# Editing a minibinder against a STAS/SEC14 domain protein

A tryptophan sat on one of the target's helices, its broad indole ring forming part of a binding site rich in phenylalanine, leucine and methionine. The target was a STAS/SEC14 domain-containing protein from Bacillales, and the binder was a 69-residue design with three helices. Nothing here was measured: every structure and every outcome is a computed prediction.

Target sequence: MLTFIPSRDESTIAVEFSGTTTKEDAEKLEQYVKERFGENQEFNIFAKMHDVDGTTLMGMAYGMKFDAKRWSQFRKFAVVTDLKWLEAVTELGKFLPGLEARHFDKGEEEAAWAWLMD

Starting binder: SLSEEELFYLRPLGEFVRRALALLARARARGGDAEASRALREIIERVGRENPRVAELMRRMVEELEREQ

Predicted complex (target, then binder):
Amino acid sequence: MLTFIPSRDESTIAVEFSGTTTKEDAEKLEQYVKERFGENQEFNIFAKMHDVDGTTLMGMAYGMKFDAKRWSQFRKFAVVTDLKWLEAVTELGKFLPGLEARHFDKGEEEAAWAWLMD
Amino acid sequence: SLSEEELFYLRPLGEFVRRALALLARARARGGDAEASRALREIIERVGRENPRVAELMRRMVEELEREQ
Repeated sequence: MLTFIPSRDESTIAVEFSGTTTKEDAEKLEQYVKERFGENQEFNIFAKMHDVDGTTLMGMAYGMKFDAKRWSQFRKFAVVTDLKWLEAVTELGKFLPGLEARHFDKGEEEAAWAWLMD
Repeated sequence: SLSEEELFYLRPLGEFVRRALALLARARARGGDAEASRALREIIERVGRENPRVAELMRRMVEELEREQ
């Protein structure tokens, strides 16, 4: 389930993931994106991830392409989770030019926001 | 129907994984980049400690991406 949570920064989309994404979740995200961001705004993502299904993640990696234009707008990815395998996945960000990805434990949300707003 | 542009932040984690693995696969295929090979092995091993199925899927994706080079 995907839920929007209050963002502390106008350039940051703040979300919470648990389990799998539903059709209703996708529709909420679609409307939110259309209202907040045009074709040229840089953005960040603050993502709290509690109980993420790894096969769903890999299914998205195989089956879904992200527009190169939108990807070029993506600057900082804060991954907030206690899941150690997702922490390891986040380290892949070292190899992506133009994007900074960092892991934070669930108790470190304040540090994540401080980093996103830096 | 929803476009990839309309769902971009539902997909950022999946696309993040795919793009990183594609870059690492390309680096390995072109000349056996030692840093890329080591990083890939270490990250997949760490993933596999808690989620062996995801680690296997990552290995498979890298192999498929290498064949496309």

The binder's first helix lay against that tryptophan, W71, and against target residues such as F77, L92 and L96. A loop just before this helix also reached the target, while helix 2 met the target's A88, E91 and F95, and helix 3 covered its M58. Each round was compared with the baseline, meaning the best design up to that point.

## Round 1: R11E and L57I

With R11E and L57I, predicted binding was essentially unchanged. In helix 1, arginine had rested on the target's M64 and F66, whereas glutamate met M60 and M64. In helix 3, isoleucine kept leucine's contact with target M58 and added T55 and Y62. Other contacts disappeared, perhaps offsetting these, and neither edit was kept.

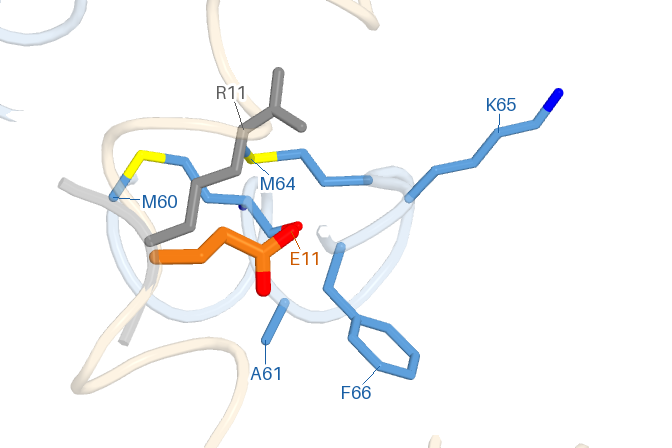
R11E beside target M60, M64 and F66, with the old side chain in gray, the new one in orange and target residues in blue. The close-ups each come from a single predicted structure, whose polar contacts are dashed; only those that persist from model to model count as bonds in the text.

## Round 2: R19V and L21E

R19V and L21E brought a large predicted loss and were dropped. In helix 1, R19 had lain against target W71 and L21 against target L92, but the variant could not be placed reliably. Valine favors helices less than arginine does, and glutamate suits a greasy surface poorly, so either edit could have been responsible.

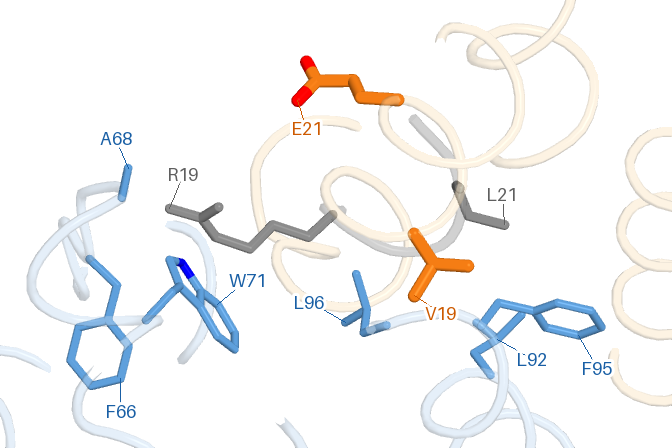
R19V and L21E, with target W71, L92, F95 and L96.

## Round 3: Y9S and L10F

Predicted binding was stronger with Y9S and L10F, both in the loop before helix 1. Leucine had touched only target F17, while phenylalanine also reached L2, V15, L29, A47, M49 and F77, mostly strand residues. Serine gave up tyrosine's contacts with target F4, I13 and V33 and settled by M60.

The ring at position 10 plausibly filled a hydrophobic pocket more completely, although the two edits were not tested separately. Both entered the baseline.

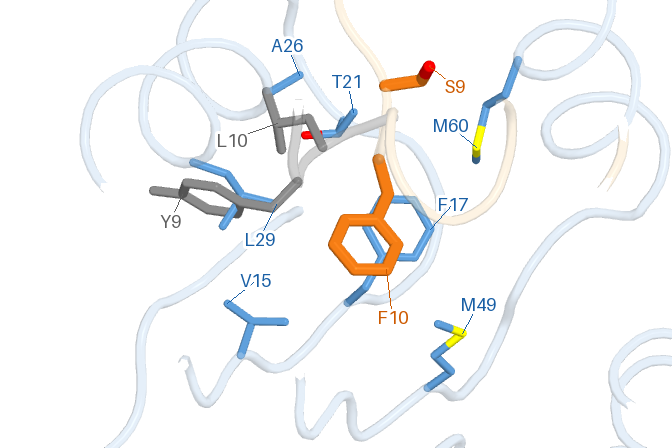
L10F and Y9S among target V15, F17, L29, M49 and M60.

## Round 4: V17M

V17M left predicted affinity about where it was. The longer side chain in helix 1 retained valine's contacts with target L57 and A61 and extended to V89. There seemed to be room for methionine but little reward for it, so valine stayed.

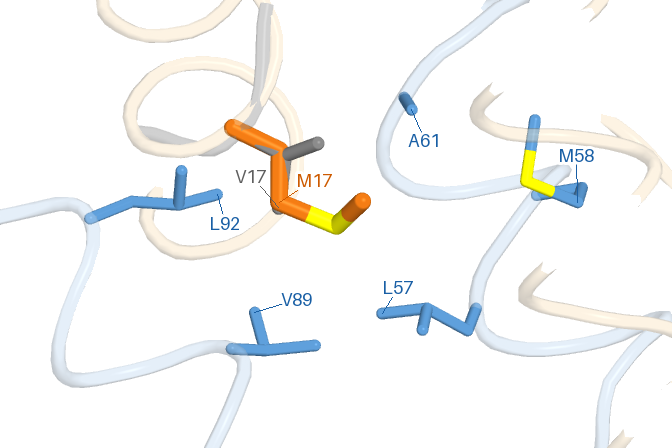
V17M near target L57, A61 and V89.

## Round 5: F10W

F10W made no appreciable difference to predicted binding. Tryptophan still met the target's L2, V15, F17 and L29, but traded A47, M49 and F77 for I45. The pocket apparently accepted either aromatic ring, and the baseline kept phenylalanine.

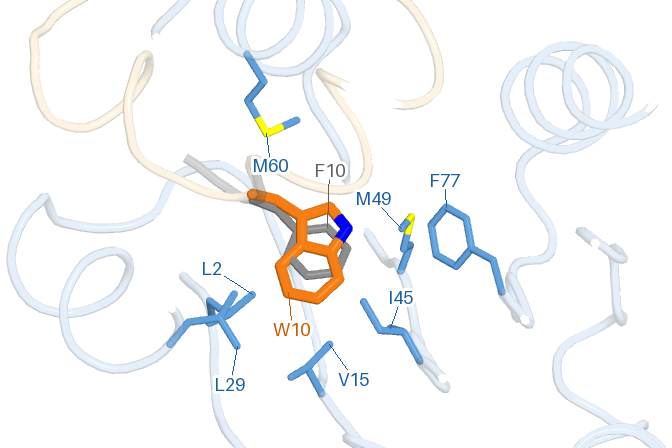
F10W with target L2, V15, L29, I45 and F77.

## Round 6: L24K and R53S

The variant carrying L24K and R53S was expected to be a weaker binder. Lysine in helix 1 still lay against target F95, while serine in helix 3 lost arginine's glancing contact with target T55. A charged side chain may be a poorer partner than leucine for F95, but the contacts did not settle which edit mattered. Both were set aside.

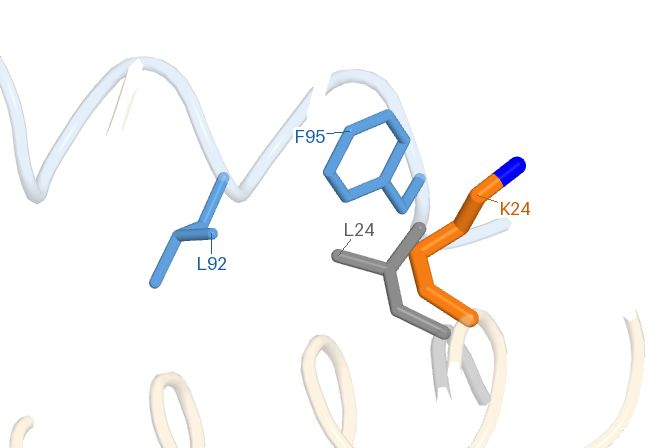
L24K next to target L92 and F95.

## Round 7: I43W

Predicted affinity was much lower after I43W, and the edit was discarded. Isoleucine in helix 2 had fitted against the target's E91 and L92. Tryptophan held only L92, and the binder's F16 lost touch with target V89. The bulky ring probably disturbed the fit beyond its own position.

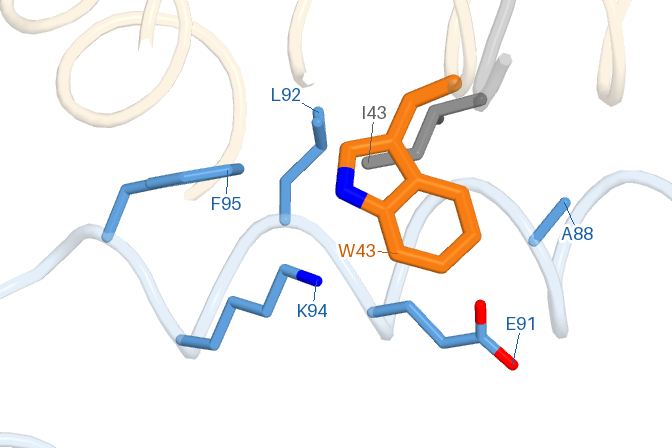
I43W alongside target A88, E91, L92 and F95.

## Round 8: R19I and A20F

Together, R19I and A20F sharply reduced predicted binding. The baseline's R19 had met target W71, and its small A20 had nestled against target L92 and L96. No dependable bound arrangement emerged for the variant. Phenylalanine may have been too large for alanine's space, or the branched isoleucine may have suited this part of helix 1 poorly. Neither was retained.

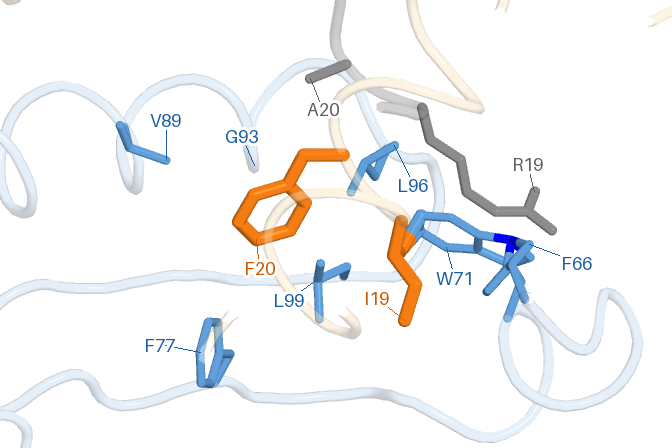
A20F and R19I, with target F66, W71, G93 and L96.

## Round 9: S9Y and L13Y

Predicted binding held roughly steady with S9Y and L13Y. The loop tyrosine exchanged serine's contact with target M60 for F17, T20, T21 and T56. In helix 1, Y13 kept leucine's partners, reached target V79, L86 and V89, and formed hydrogen bonds to T90 and the backbone of L86.

Burying a hydroxyl costs it its bonds to water, which may explain why the richer interface brought no advantage. The baseline stood.

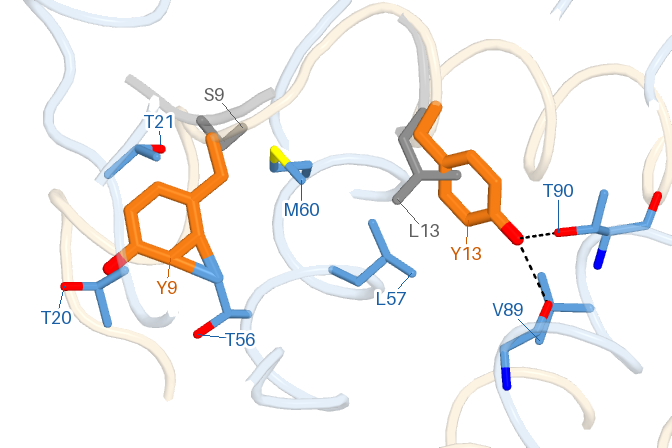
L13Y and S9Y among target T20, T21, T56, L86 and T90.

## Round 10: L7I

L7I produced neither a clear predicted gain nor a loss. Leucine in the binder's loop had only grazed target M64, and isoleucine lay against G59 and G63 instead. Swapping isomers at such a lightly engaged position seemed to matter little, and leucine remained.

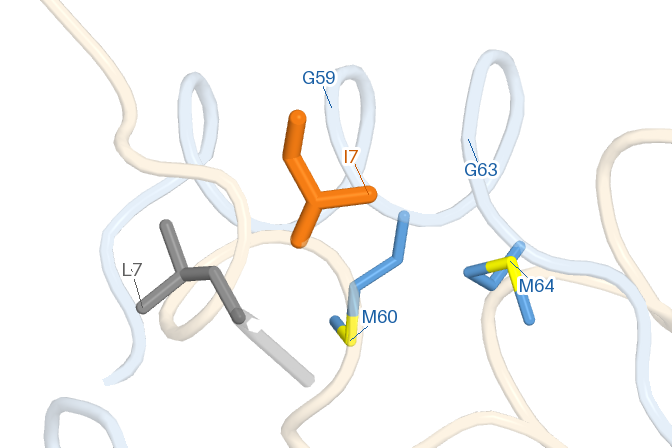
L7I near target G59, G63 and M64, with the old binder laid onto the new pose.

## Round 11: R19V and M58Y

Predicted binding was far weaker with R19V and M58Y, so neither went forward. The binder's R19 had contacted target W71, and its M58, in helix 3, had contacted the target's own M58. The variant's placement was too uncertain to show new contacts. Valine or isoleucine at position 19 had now accompanied three large predicted losses, though always with a second edit that could have been the cause.

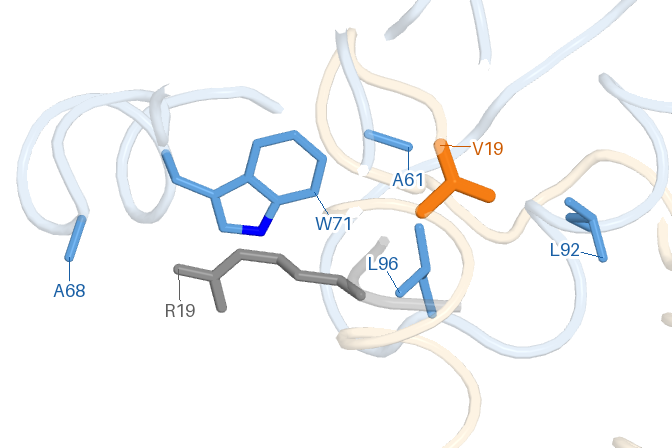
R19V near target W71, L92 and L96, with the variant laid onto the earlier design's pose.

## Round 12: R18N

R18N improved predicted binding and joined the baseline. Arginine in helix 1 had leaned on the target's A61 and K65, whereas asparagine merely brushed A61. Packing alone did not explain the result. One possibility is that removing a positive charge beside that lysine relieved some repulsion.

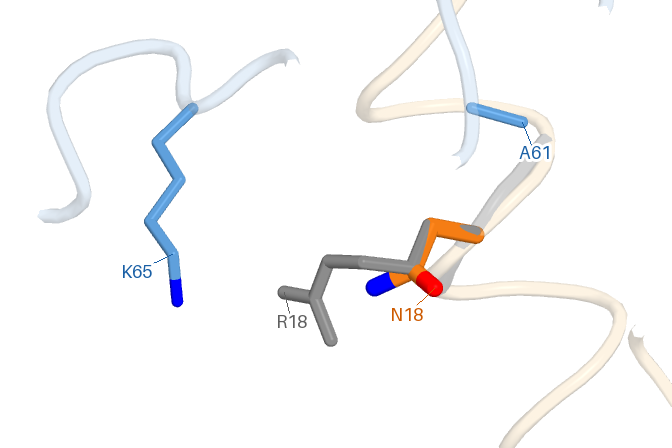
R18N beside target A61 and K65.

## Round 13: F8M

After F8M, predicted affinity was much the same. Methionine in the loop preserved phenylalanine's contacts with target T22 and K23, lost M64 and gained T21, including a hydrogen bond between the two backbones. The exchange appeared to be an even one, and phenylalanine was retained.

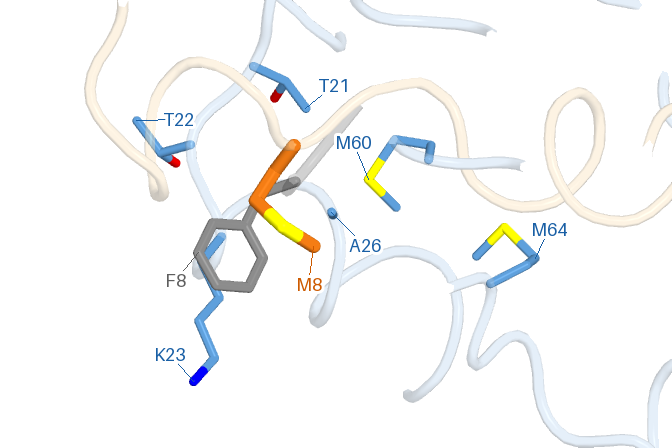
F8M with target T21, T22, K23 and M64.

## Round 14: F10E and G14N

A steep predicted loss followed F10E and G14N. Glutamate made no lasting contact in the pocket that phenylalanine had filled, while position 14 in helix 1 only skimmed the target before and after. The binder shifted, and its R11 lost a salt bridge to target E30. The cost of burying a charge was a likely cause, though G14N may have contributed. Both edits were rejected.

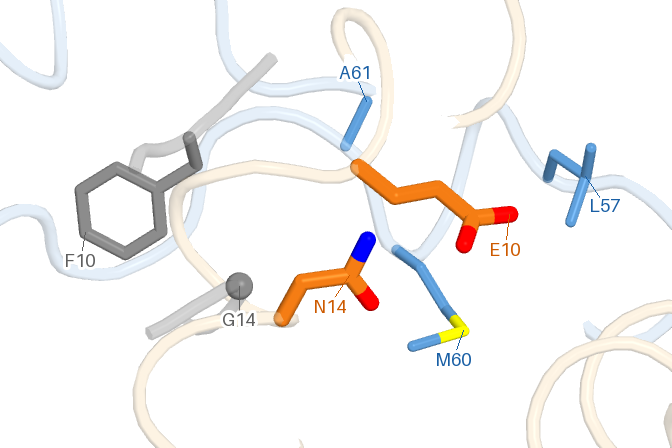
F10E and G14N near target L57, M60 and A61, with the old binder laid onto the new pose.

## Round 15: F10D

On its own, F10D made predicted binding much weaker. Aspartate abandoned all of phenylalanine's hydrophobic partners and made only faint contact with target K65. New hydrogen bonds from the binder's E50 to the backbone of target K84 and W85 evidently did not compensate. This single edit isolated the importance of position 10, where phenylalanine stayed.

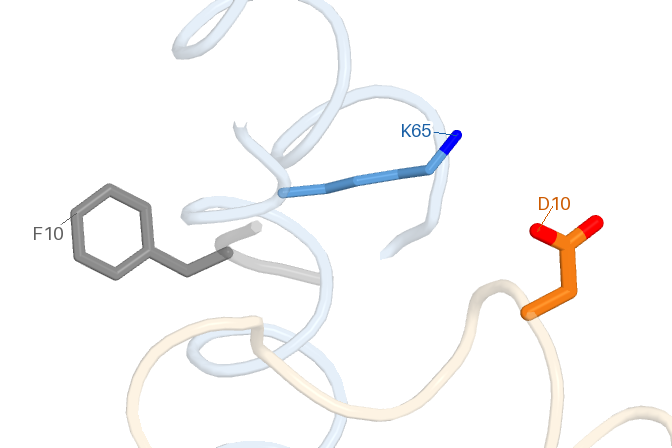
F10D and target K65, with the old binder laid onto the new pose.

## Round 16: R19M

Predicted affinity was higher with R19M, which was carried into the baseline. Arginine had touched only target W71, while methionine also reached F66 and L96. Unbranched, nonpolar and comfortable in a helix, it probably matched this largely aromatic patch better. Contacts also changed elsewhere, with the binder's F8 gaining target A26 and M60 and its F16 losing W71.

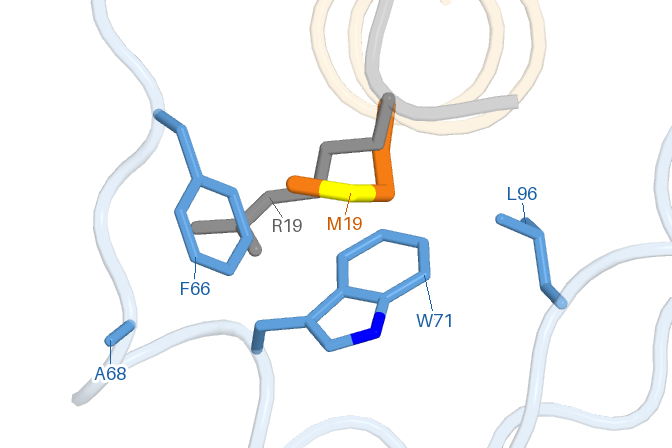
R19M among target F66, W71 and L96.

## Round 17: M19R and L21A

M19R with L21A was expected to give a far weaker binder. Arginine fell back to touching target W71 alone, alanine lost leucine's hold on target L92, and the binder moved on the site. Because the predicted loss was larger than the gain from R19M, shortening L21 probably added harm of its own. The baseline did not change.

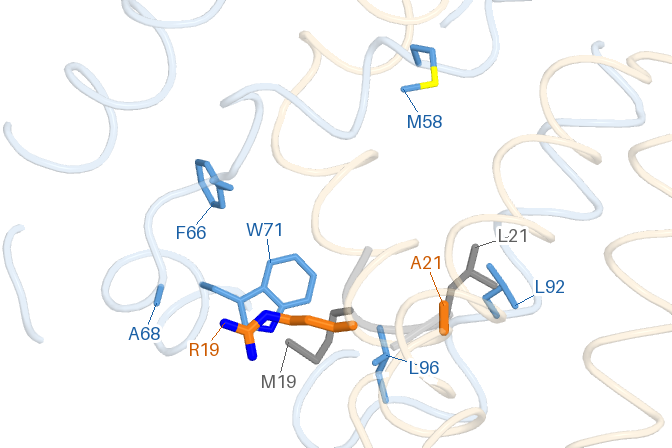
M19R and L21A, with target F66, W71, L92 and L96.

## The design with Y9S, L10F, R18N and R19M

The best design overall was the one from round 16, and its predicted binding was far stronger than that of the starting binder.

Final binder: SLSEEELFSFRPLGEFVNMALALLARARARGGDAEASRALREIIERVGRENPRVAELMRRMVEELEREQ

Its interface was modelled with confidence. In this model, the binder's N18 formed hydrogen bonds to the backbone of target A61 and M64, and its R11 and R46 made salt bridges with target E30 and E91, respectively.

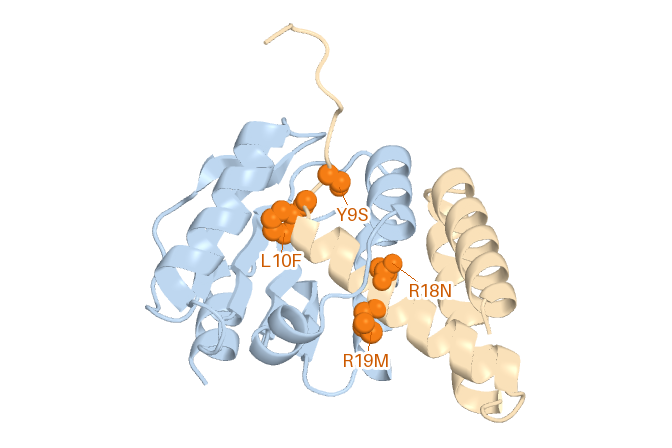
The whole final complex, with the target in pale blue, the binder in pale orange and the side chains changed by Y9S, L10F, R18N and R19M as orange spheres.

## What this target wants from a binder

The predictions favored an aromatic side chain at binder position 10, seated among the target's L2, V15, F17 and L29. Phenylalanine and tryptophan served about equally, while both variants with an acid there fared badly. Along helix 1, they favored asparagine over arginine at 18, and methionine over arginine at 19, facing target F66, W71 and L96.

The binder's L13, F16, A20, L21, L24 and I43 carried much of the remaining hydrophobic interface, although F16 was never edited. Positions 7, 8 and 17 each accepted another nonpolar residue with little predicted effect, and extra contacts alone did not ensure a gain.

The clearest things to avoid were an acid at 10 and tryptophan's bulk at 43. With less certainty, since these edits came in pairs, the predictions also favored keeping position 20 small, retaining leucine at 21 and 24, and avoiding valine or isoleucine at 19.